User: My target is CspA, a bacterial cold shock-like protein, and my binder is an antibody Fv.

Target: MPSGTVKWFNDAKGFGFIQPDGGGADAFAHFSAIQAEGFKTLKEGARVEFELAEGAKGMMAMNIRPDPNTDTQAETSASPTAETGP

Starting binder: VH: QVQLVESGGGVVRPGRSLRLSCAASGFLSILDFINWVRQAPGKGLEWVAYISLLDNAIYYRDSVKGRFTISRDDSKNTLYLQMNSLRTEDTAVYYCARDGFTYDNGTAYYVGMDVWGLGTTVTVSS VL: DIVMTQSPLSLSVTPGEPASISCRSSQSVRVSKEYNLLDWYLQKPGHSPQLLIYLASNRFSGVPDRFSGSGSGTEYTLKISRVEAEDVGVYYCMQNYGRRYTFGQGTKLEIK

Predicted starting complex, target first:
Amino acid sequence: MPSGTVKWFNDAKGFGFIQPDGGGADAFAHFSAIQAEGFKTLKEGARVEFELAEGAKGMMAMNIRPDPNTDTQAETSASPTAETGP
Amino acid sequence: QVQLVESGGGVVRPGRSLRLSCAASGFLSILDFINWVRQAPGKGLEWVAYISLLDNAIYYRDSVKGRFTISRDDSKNTLYLQMNSLRTEDTAVYYCARDGFTYDNGTAYYVGMDVWGLGTTVTVSS
Amino acid sequence: DIVMTQSPLSLSVTPGEPASISCRSSQSVRVSKEYNLLDWYLQKPGHSPQLLIYLASNRFSGVPDRFSGSGSGTEYTLKISRVEAEDVGVYYCMQNYGRRYTFGQGTKLEIK
């Protein structure tokens, strides 16, 4: 399974990027792909395992899991909230 | 090469409605955000709303929330801004603009609004 | 909402001289030690805005190297090392860190 290091994650917008081990292209990480309880976030420098999916503009990370030996999982706050029109 | 073209502007009385269109030509990524930005005559830029093409998450500025609604018609590669209960302070040129990310040698960068339309003018007056 | 405050609001520059525009945010727009979600835009008279700088310091494609951006956290600066006549217009900073984006008030640059 691919693993990597979180480059950054914007909690307000619910996305960021993961740098895969071995020097592959950065993978886009959306909060909905994070396998965690509570507020889904990633901390800069955290170690994660994930699945790669190829998208039109590059690589997307799916089924993102924390490395069992390093815990950087989300706080219990609510997930980032989208505002939609009526 | 993406181009954005706004249309649907016009002159209306307060309390009426207009629907703006943002037609895209070229490829929009599902990772892009499409924004509406407005500029009142002689004033600065004011962000109005965006939609995330990935999950359809939408955010509005407070002053338009509940009055304006973004929608999509993917078959026409077009986004809409439905503007209801228009007020004189909504008078502006309305731009649509794209932001998203790009790669440079495998490194991803979140690029700001790199594509803008020419704008469409909305005038709300008695 | 994150308030973006630009200074100065108006700037008159002799051609060939430097210009500096500051932008302060009411809260940090930093997402990492390296990345700050702060853009700079130029709106030339009669035109749509155009992107100059993204991530506080990265020049967008085609932007001359006389433009540079710097800063972190809550304080950011756009510098023009040698102002040219084509640089006339209104400069805006903008944050895309928050759920709702916000622009600064704009800085009008004129040639003396």

What is the site like?

Model: It is a sheet face bearing Trp8, Phe15, Phe17, Phe28 and His30, bordered by charged loops. The starting binder also touches the target's tail around Glu83. The complexes are modelled, so structures and binding outcomes alike are predictions rather than measurements.

HC and LC mark the binder's heavy and light chains; unmarked residues are the target's. Numbering is sequential along each chain. Each variant is compared with the template, the best design so far.

User: HC Ile58, in CDR-H2, shares a backbone hydrogen bond with Glu83. With lysine in its place, would binding get stronger?

Model: No, predicted binding stays about the same. Lysine finds no steady partner and its neighbours lose some tail contacts, suggesting that these contribute little.

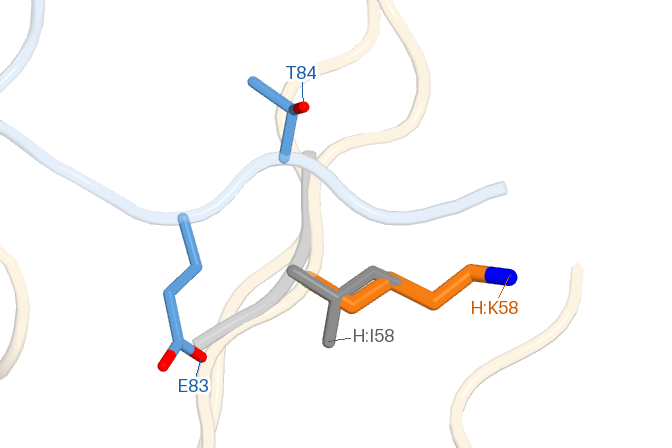
Lysine (orange) in place of HC Ile58 (gray), with target Glu83 and Thr84 (blue). Only one of the repeated predictions is pictured each time, with dashes for its possible hydrogen bonds; the text counts only contacts that most of the models share.

User: Is asparagine in place of HC Ile58 expected to increase affinity?

Model: No, little change is expected. The bond to Glu83 disappears again, so it seems dispensable.

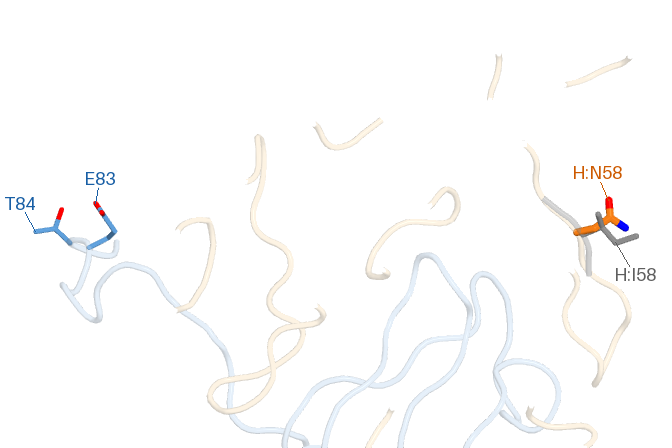
Asparagine in place of HC Ile58, with Glu83 and Thr84.

User: In CDR-L3, the backbone of LC Tyr97 hydrogen-bonds to Asn10. What is the impact of histidine in its place?

Model: Negative, the predictions suggest. That bond survives. Some HC contacts with the tail vanish, but similar losses are tolerated in other variants, so the cause is unclear.

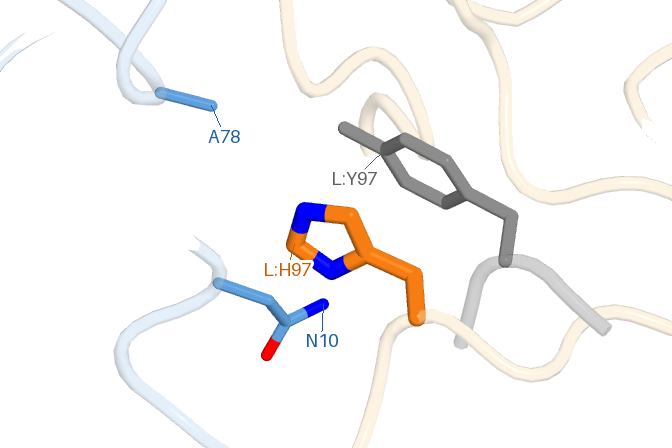
Histidine in place of LC Tyr97, with Asn10 and Ala78.

User: HC Tyr110, in CDR-H3, lies against Trp8 and Phe15 and hydrogen-bonds to Lys13. Would phenylalanine in its place strengthen binding?

Model: No, modelled binding is much the same. The ring keeps both aromatic partners, and the lost bond to Lys13 appears to matter little.

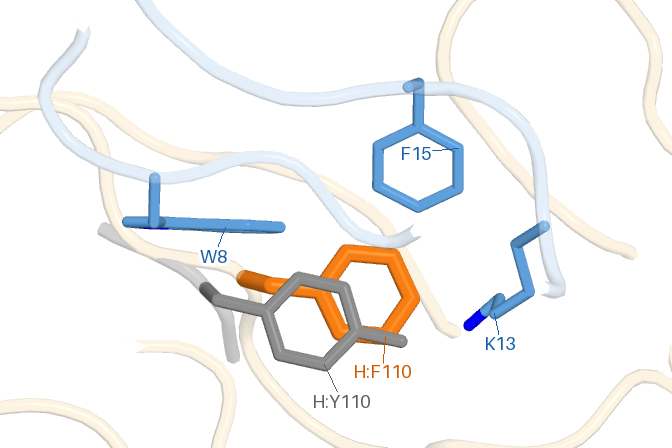
Phenylalanine in place of HC Tyr110, with Trp8, Lys13 and Phe15.

User: LC Arg100, in CDR-L3, forms a salt bridge with Glu83. Should tyrosine in its place raise affinity?

Model: No real change is expected. Tyrosine makes no lasting contact, but a bridge to a probably flexible tail may be worth little.

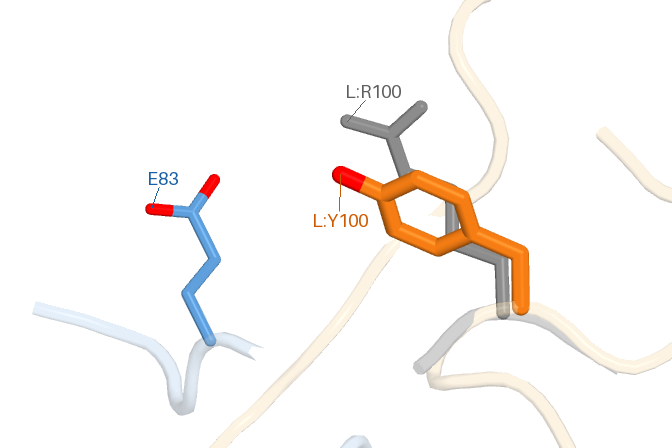
Tyrosine in place of LC Arg100, with Glu83.

User: LC Val31, in CDR-L1, touches Trp8 and Asn10. How would you describe the impact of isoleucine in its place?

Model: Negligible, as computed. The larger side chain also reaches Phe9, while some HC tail contacts go. The extra packing apparently adds little.

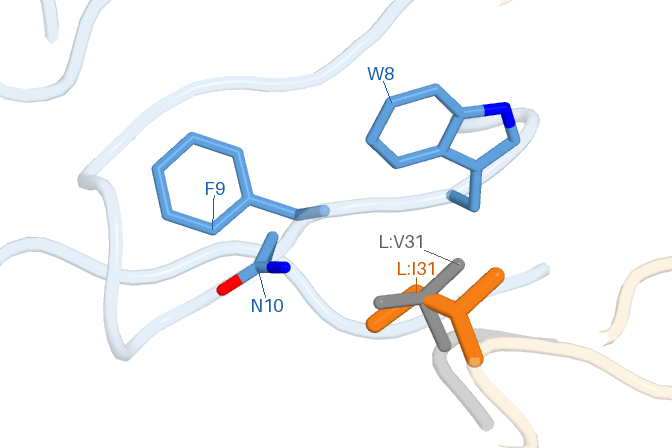
Isoleucine in place of LC Val31, with Trp8, Phe9 and Asn10.

User: HC Ala57, in CDR-H2, rests on Ala82. If the binder carried tyrosine instead, would it bind more strongly?

Model: No, predicted binding hardly moves. The ring finds no stable contact, which again suggests that the tail offers little grip.

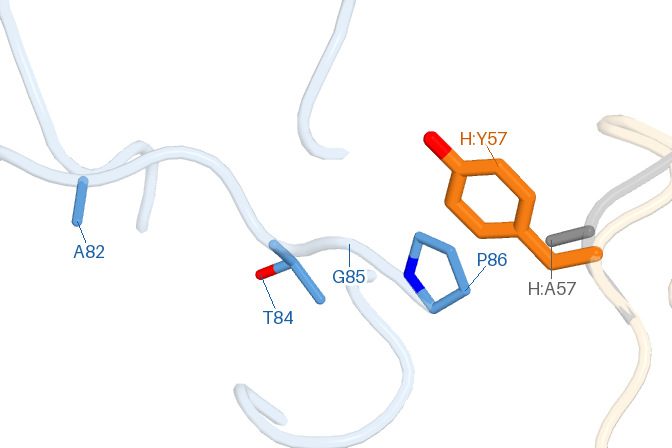
Tyrosine in place of HC Ala57, with Ala82, Thr84, Gly85 and Pro86.

User: LC Gly98, in CDR-L3, only grazes Ala12 and Lys13. Is aspartate in its place expected to increase affinity?

Model: Yes, an increase is expected, and this variant becomes the template. Aspartate also just brushes those residues, so contacts don't explain the gain. Its charge may complement Lys13, or replacing glycine may steady the loop.

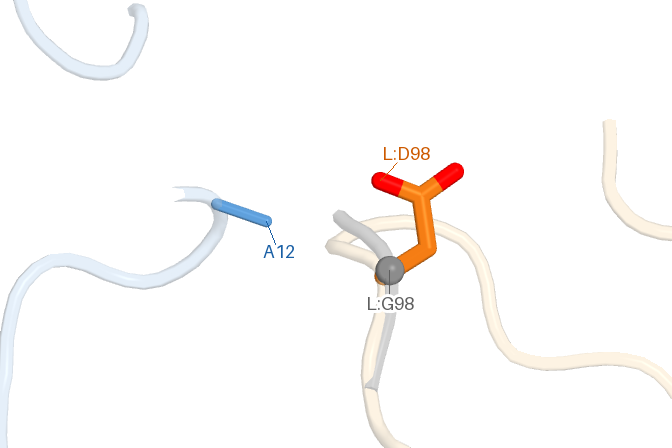
Aspartate in place of LC Gly98, with Ala12.

User: HC Asp55, in CDR-H2, hydrogen-bonds to His30. What effect does leucine in its place have?

Model: A strongly negative one, by prediction. Leucine touches His30 and Phe31, but its side chain cannot hydrogen-bond. This edge of the site probably needs a polar partner.

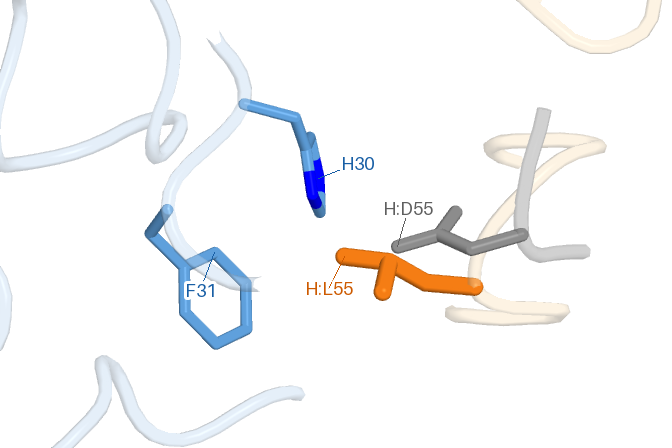
Leucine in place of HC Asp55, with His30 and Phe31.

User: HC Ser29, in CDR-H1, sits against Lys57. Would aspartate in its place tighten binding?

Model: No, computed binding stays about level. Aspartate adds a hydrogen bond to the Lys57 backbone, but HC Phe27 loses Ala56, perhaps cancelling the benefit.

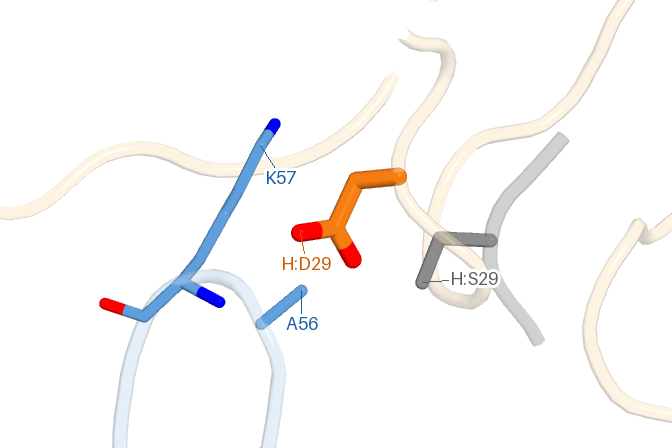
Aspartate in place of HC Ser29, with Ala56 and Lys57.

User: HC Phe101, in CDR-H3, contacts Phe17 and Phe28, and its backbone hydrogen-bonds to Lys57. Should isoleucine in its place increase affinity?

Model: Yes, a gain is expected, and the substitution joins the template. Isoleucine settles against Phe15 and Phe17, giving up the Lys57 bond. A smaller, branched side chain may fit among these rings better.

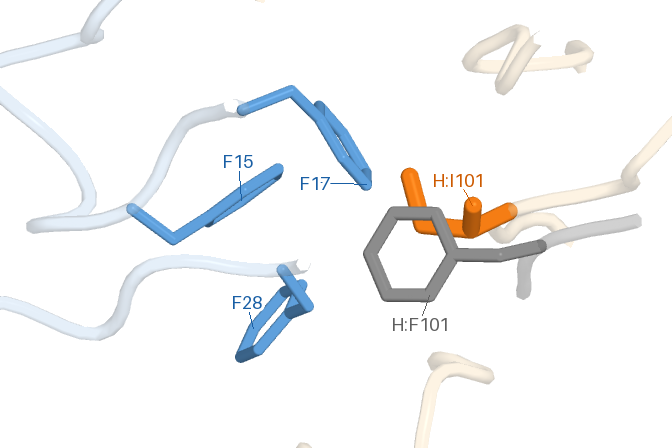
Isoleucine in place of HC Phe101, with Phe15, Phe17 and Phe28.

User: HC Tyr50, in CDR-H2, leans on Lys13. How would you describe the impact of aspartate in its place?

Model: Negative, according to the predictions. Despite its opposite charge, aspartate makes no steady contact with Lys13, and HC Phe33 loses that lysine too. Other residues move against it, but apparently cannot replace the ring.

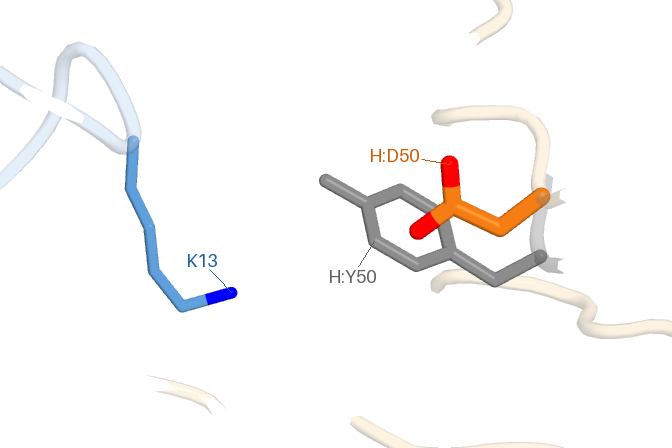
Aspartate in place of HC Tyr50, with Lys13.

User: HC Tyr103, in CDR-H3, touches Ala25 and Asp26 and hydrogen-bonds to the Asp26 backbone. With tryptophan in its place, would binding get stronger?

Model: Yes, it is predicted to strengthen, and this becomes the template. Tryptophan keeps the hydrogen bond and lies against Phe28, Lys57 and Gly58, while HC Ile30 meets Met60. The broader ring probably bridges sheet and loop better.

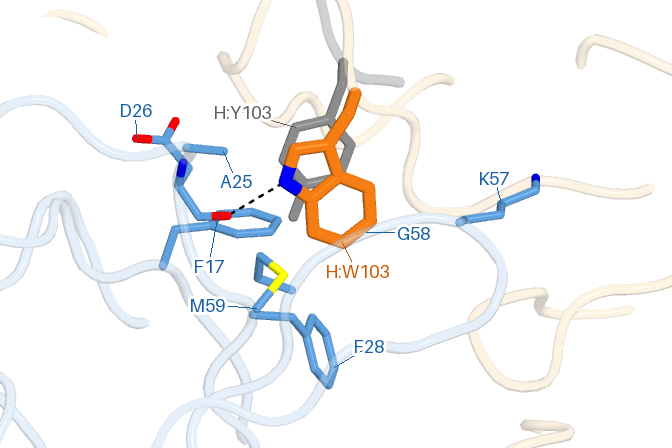
Tryptophan in place of HC Tyr103, with Asp26, Phe28, Lys57 and Gly58.

User: LC Ser32, in CDR-L1, contacts Glu44. Is threonine in its place expected to raise affinity?

Model: No, a decrease is expected. Threonine also touches Trp8, while HC Ala108 loses its backbone hydrogen bond to Lys7. The added bulk may nudge the interface out of position.

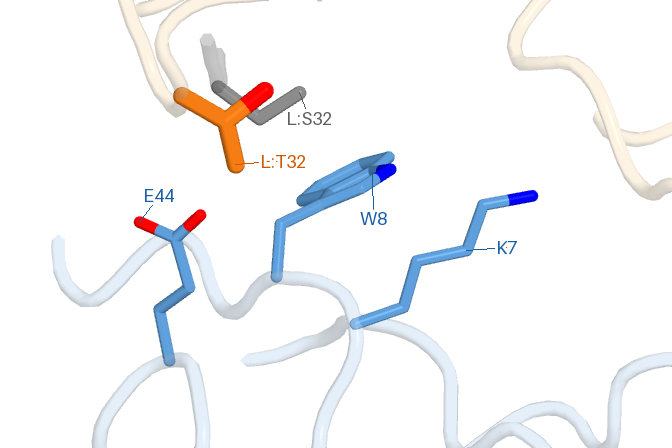
Threonine in place of LC Ser32, with Lys7, Trp8 and Glu44.

User: What is the impact of lysine in place of LC Ser32, beside Glu44?

Model: Strongly negative, as modelled. Lysine forms a salt bridge with Glu44, bonds to the Lys7 backbone and touches Trp8. However, HC Ala108 again loses its Lys7 bond, HC Tyr110 leaves Trp8, and HC Tyr50 leaves Lys13. Crowding could explain both substitutions here.

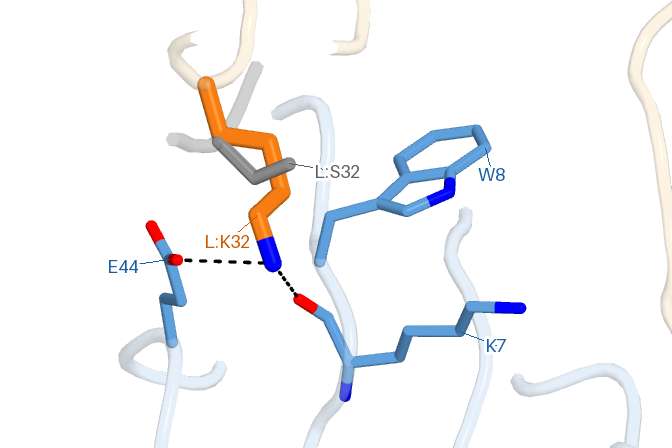
Lysine in place of LC Ser32, with Lys7, Trp8 and Glu44.

User: HC Gly106, in CDR-H3, pairs backbone to backbone with Asp26. Would methionine in its place strengthen binding?

Model: No, predicted binding stays about the same. The pairing holds, and new contacts with Gly24 and Ala25 may be offset by losing the bond from HC Ala108 to Lys7.

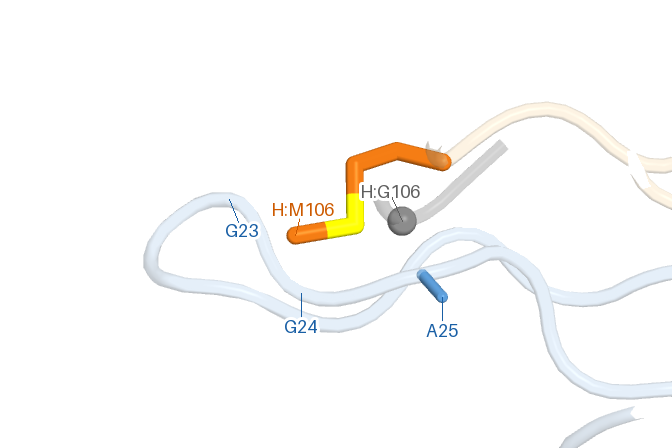
Methionine in place of HC Gly106, with Gly23, Gly24 and Ala25.

User: Which design is best overall?

Model: The one with aspartate in place of LC Gly98, isoleucine in place of HC Phe101 and tryptophan in place of HC Tyr103. Its predicted binding is far better than the starting binder's, and its interface is modelled with confidence.

Sequence: VH: QVQLVESGGGVVRPGRSLRLSCAASGFLSILDFINWVRQAPGKGLEWVAYISLLDNAIYYRDSVKGRFTISRDDSKNTLYLQMNSLRTEDTAVYYCARDGITWDNGTAYYVGMDVWGLGTTVTVSS VL: DIVMTQSPLSLSVTPGEPASISCRSSQSVRVSKEYNLLDWYLQKPGHSPQLLIYLASNRFSGVPDRFSGSGSGTEYTLKISRVEAEDVGVYYCMQNYDRRYTFGQGTKLEIK

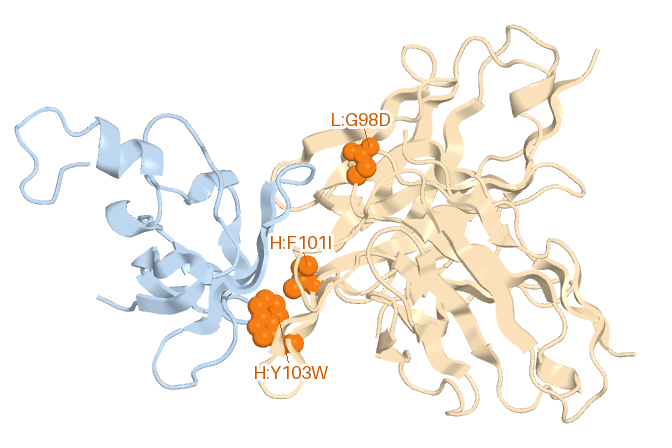
The final complex, with the target pale blue, the binder pale orange and the substituted side chains as orange spheres.

User: What does this target want from a binder?

Model: The predictions favor covering its aromatic face with CDR-H3: a branched hydrophobic side chain at HC 101, a broad ring that can hydrogen-bond at HC 103, and tyrosine or phenylalanine at HC 110. Backbone bonds from HC 106 and HC 108 hold Asp26.

Around that core, they favor a hydrogen-bonding partner for His30 at HC 55, tyrosines at HC 50 and LC 97, aspartate at LC 98 and a small serine at LC 32. They disfavor extra bulk at LC 32, leucine at HC 55, and trading the HC 50 ring for a short acid. Contacts with the tail appear dispensable, and the best design does without them.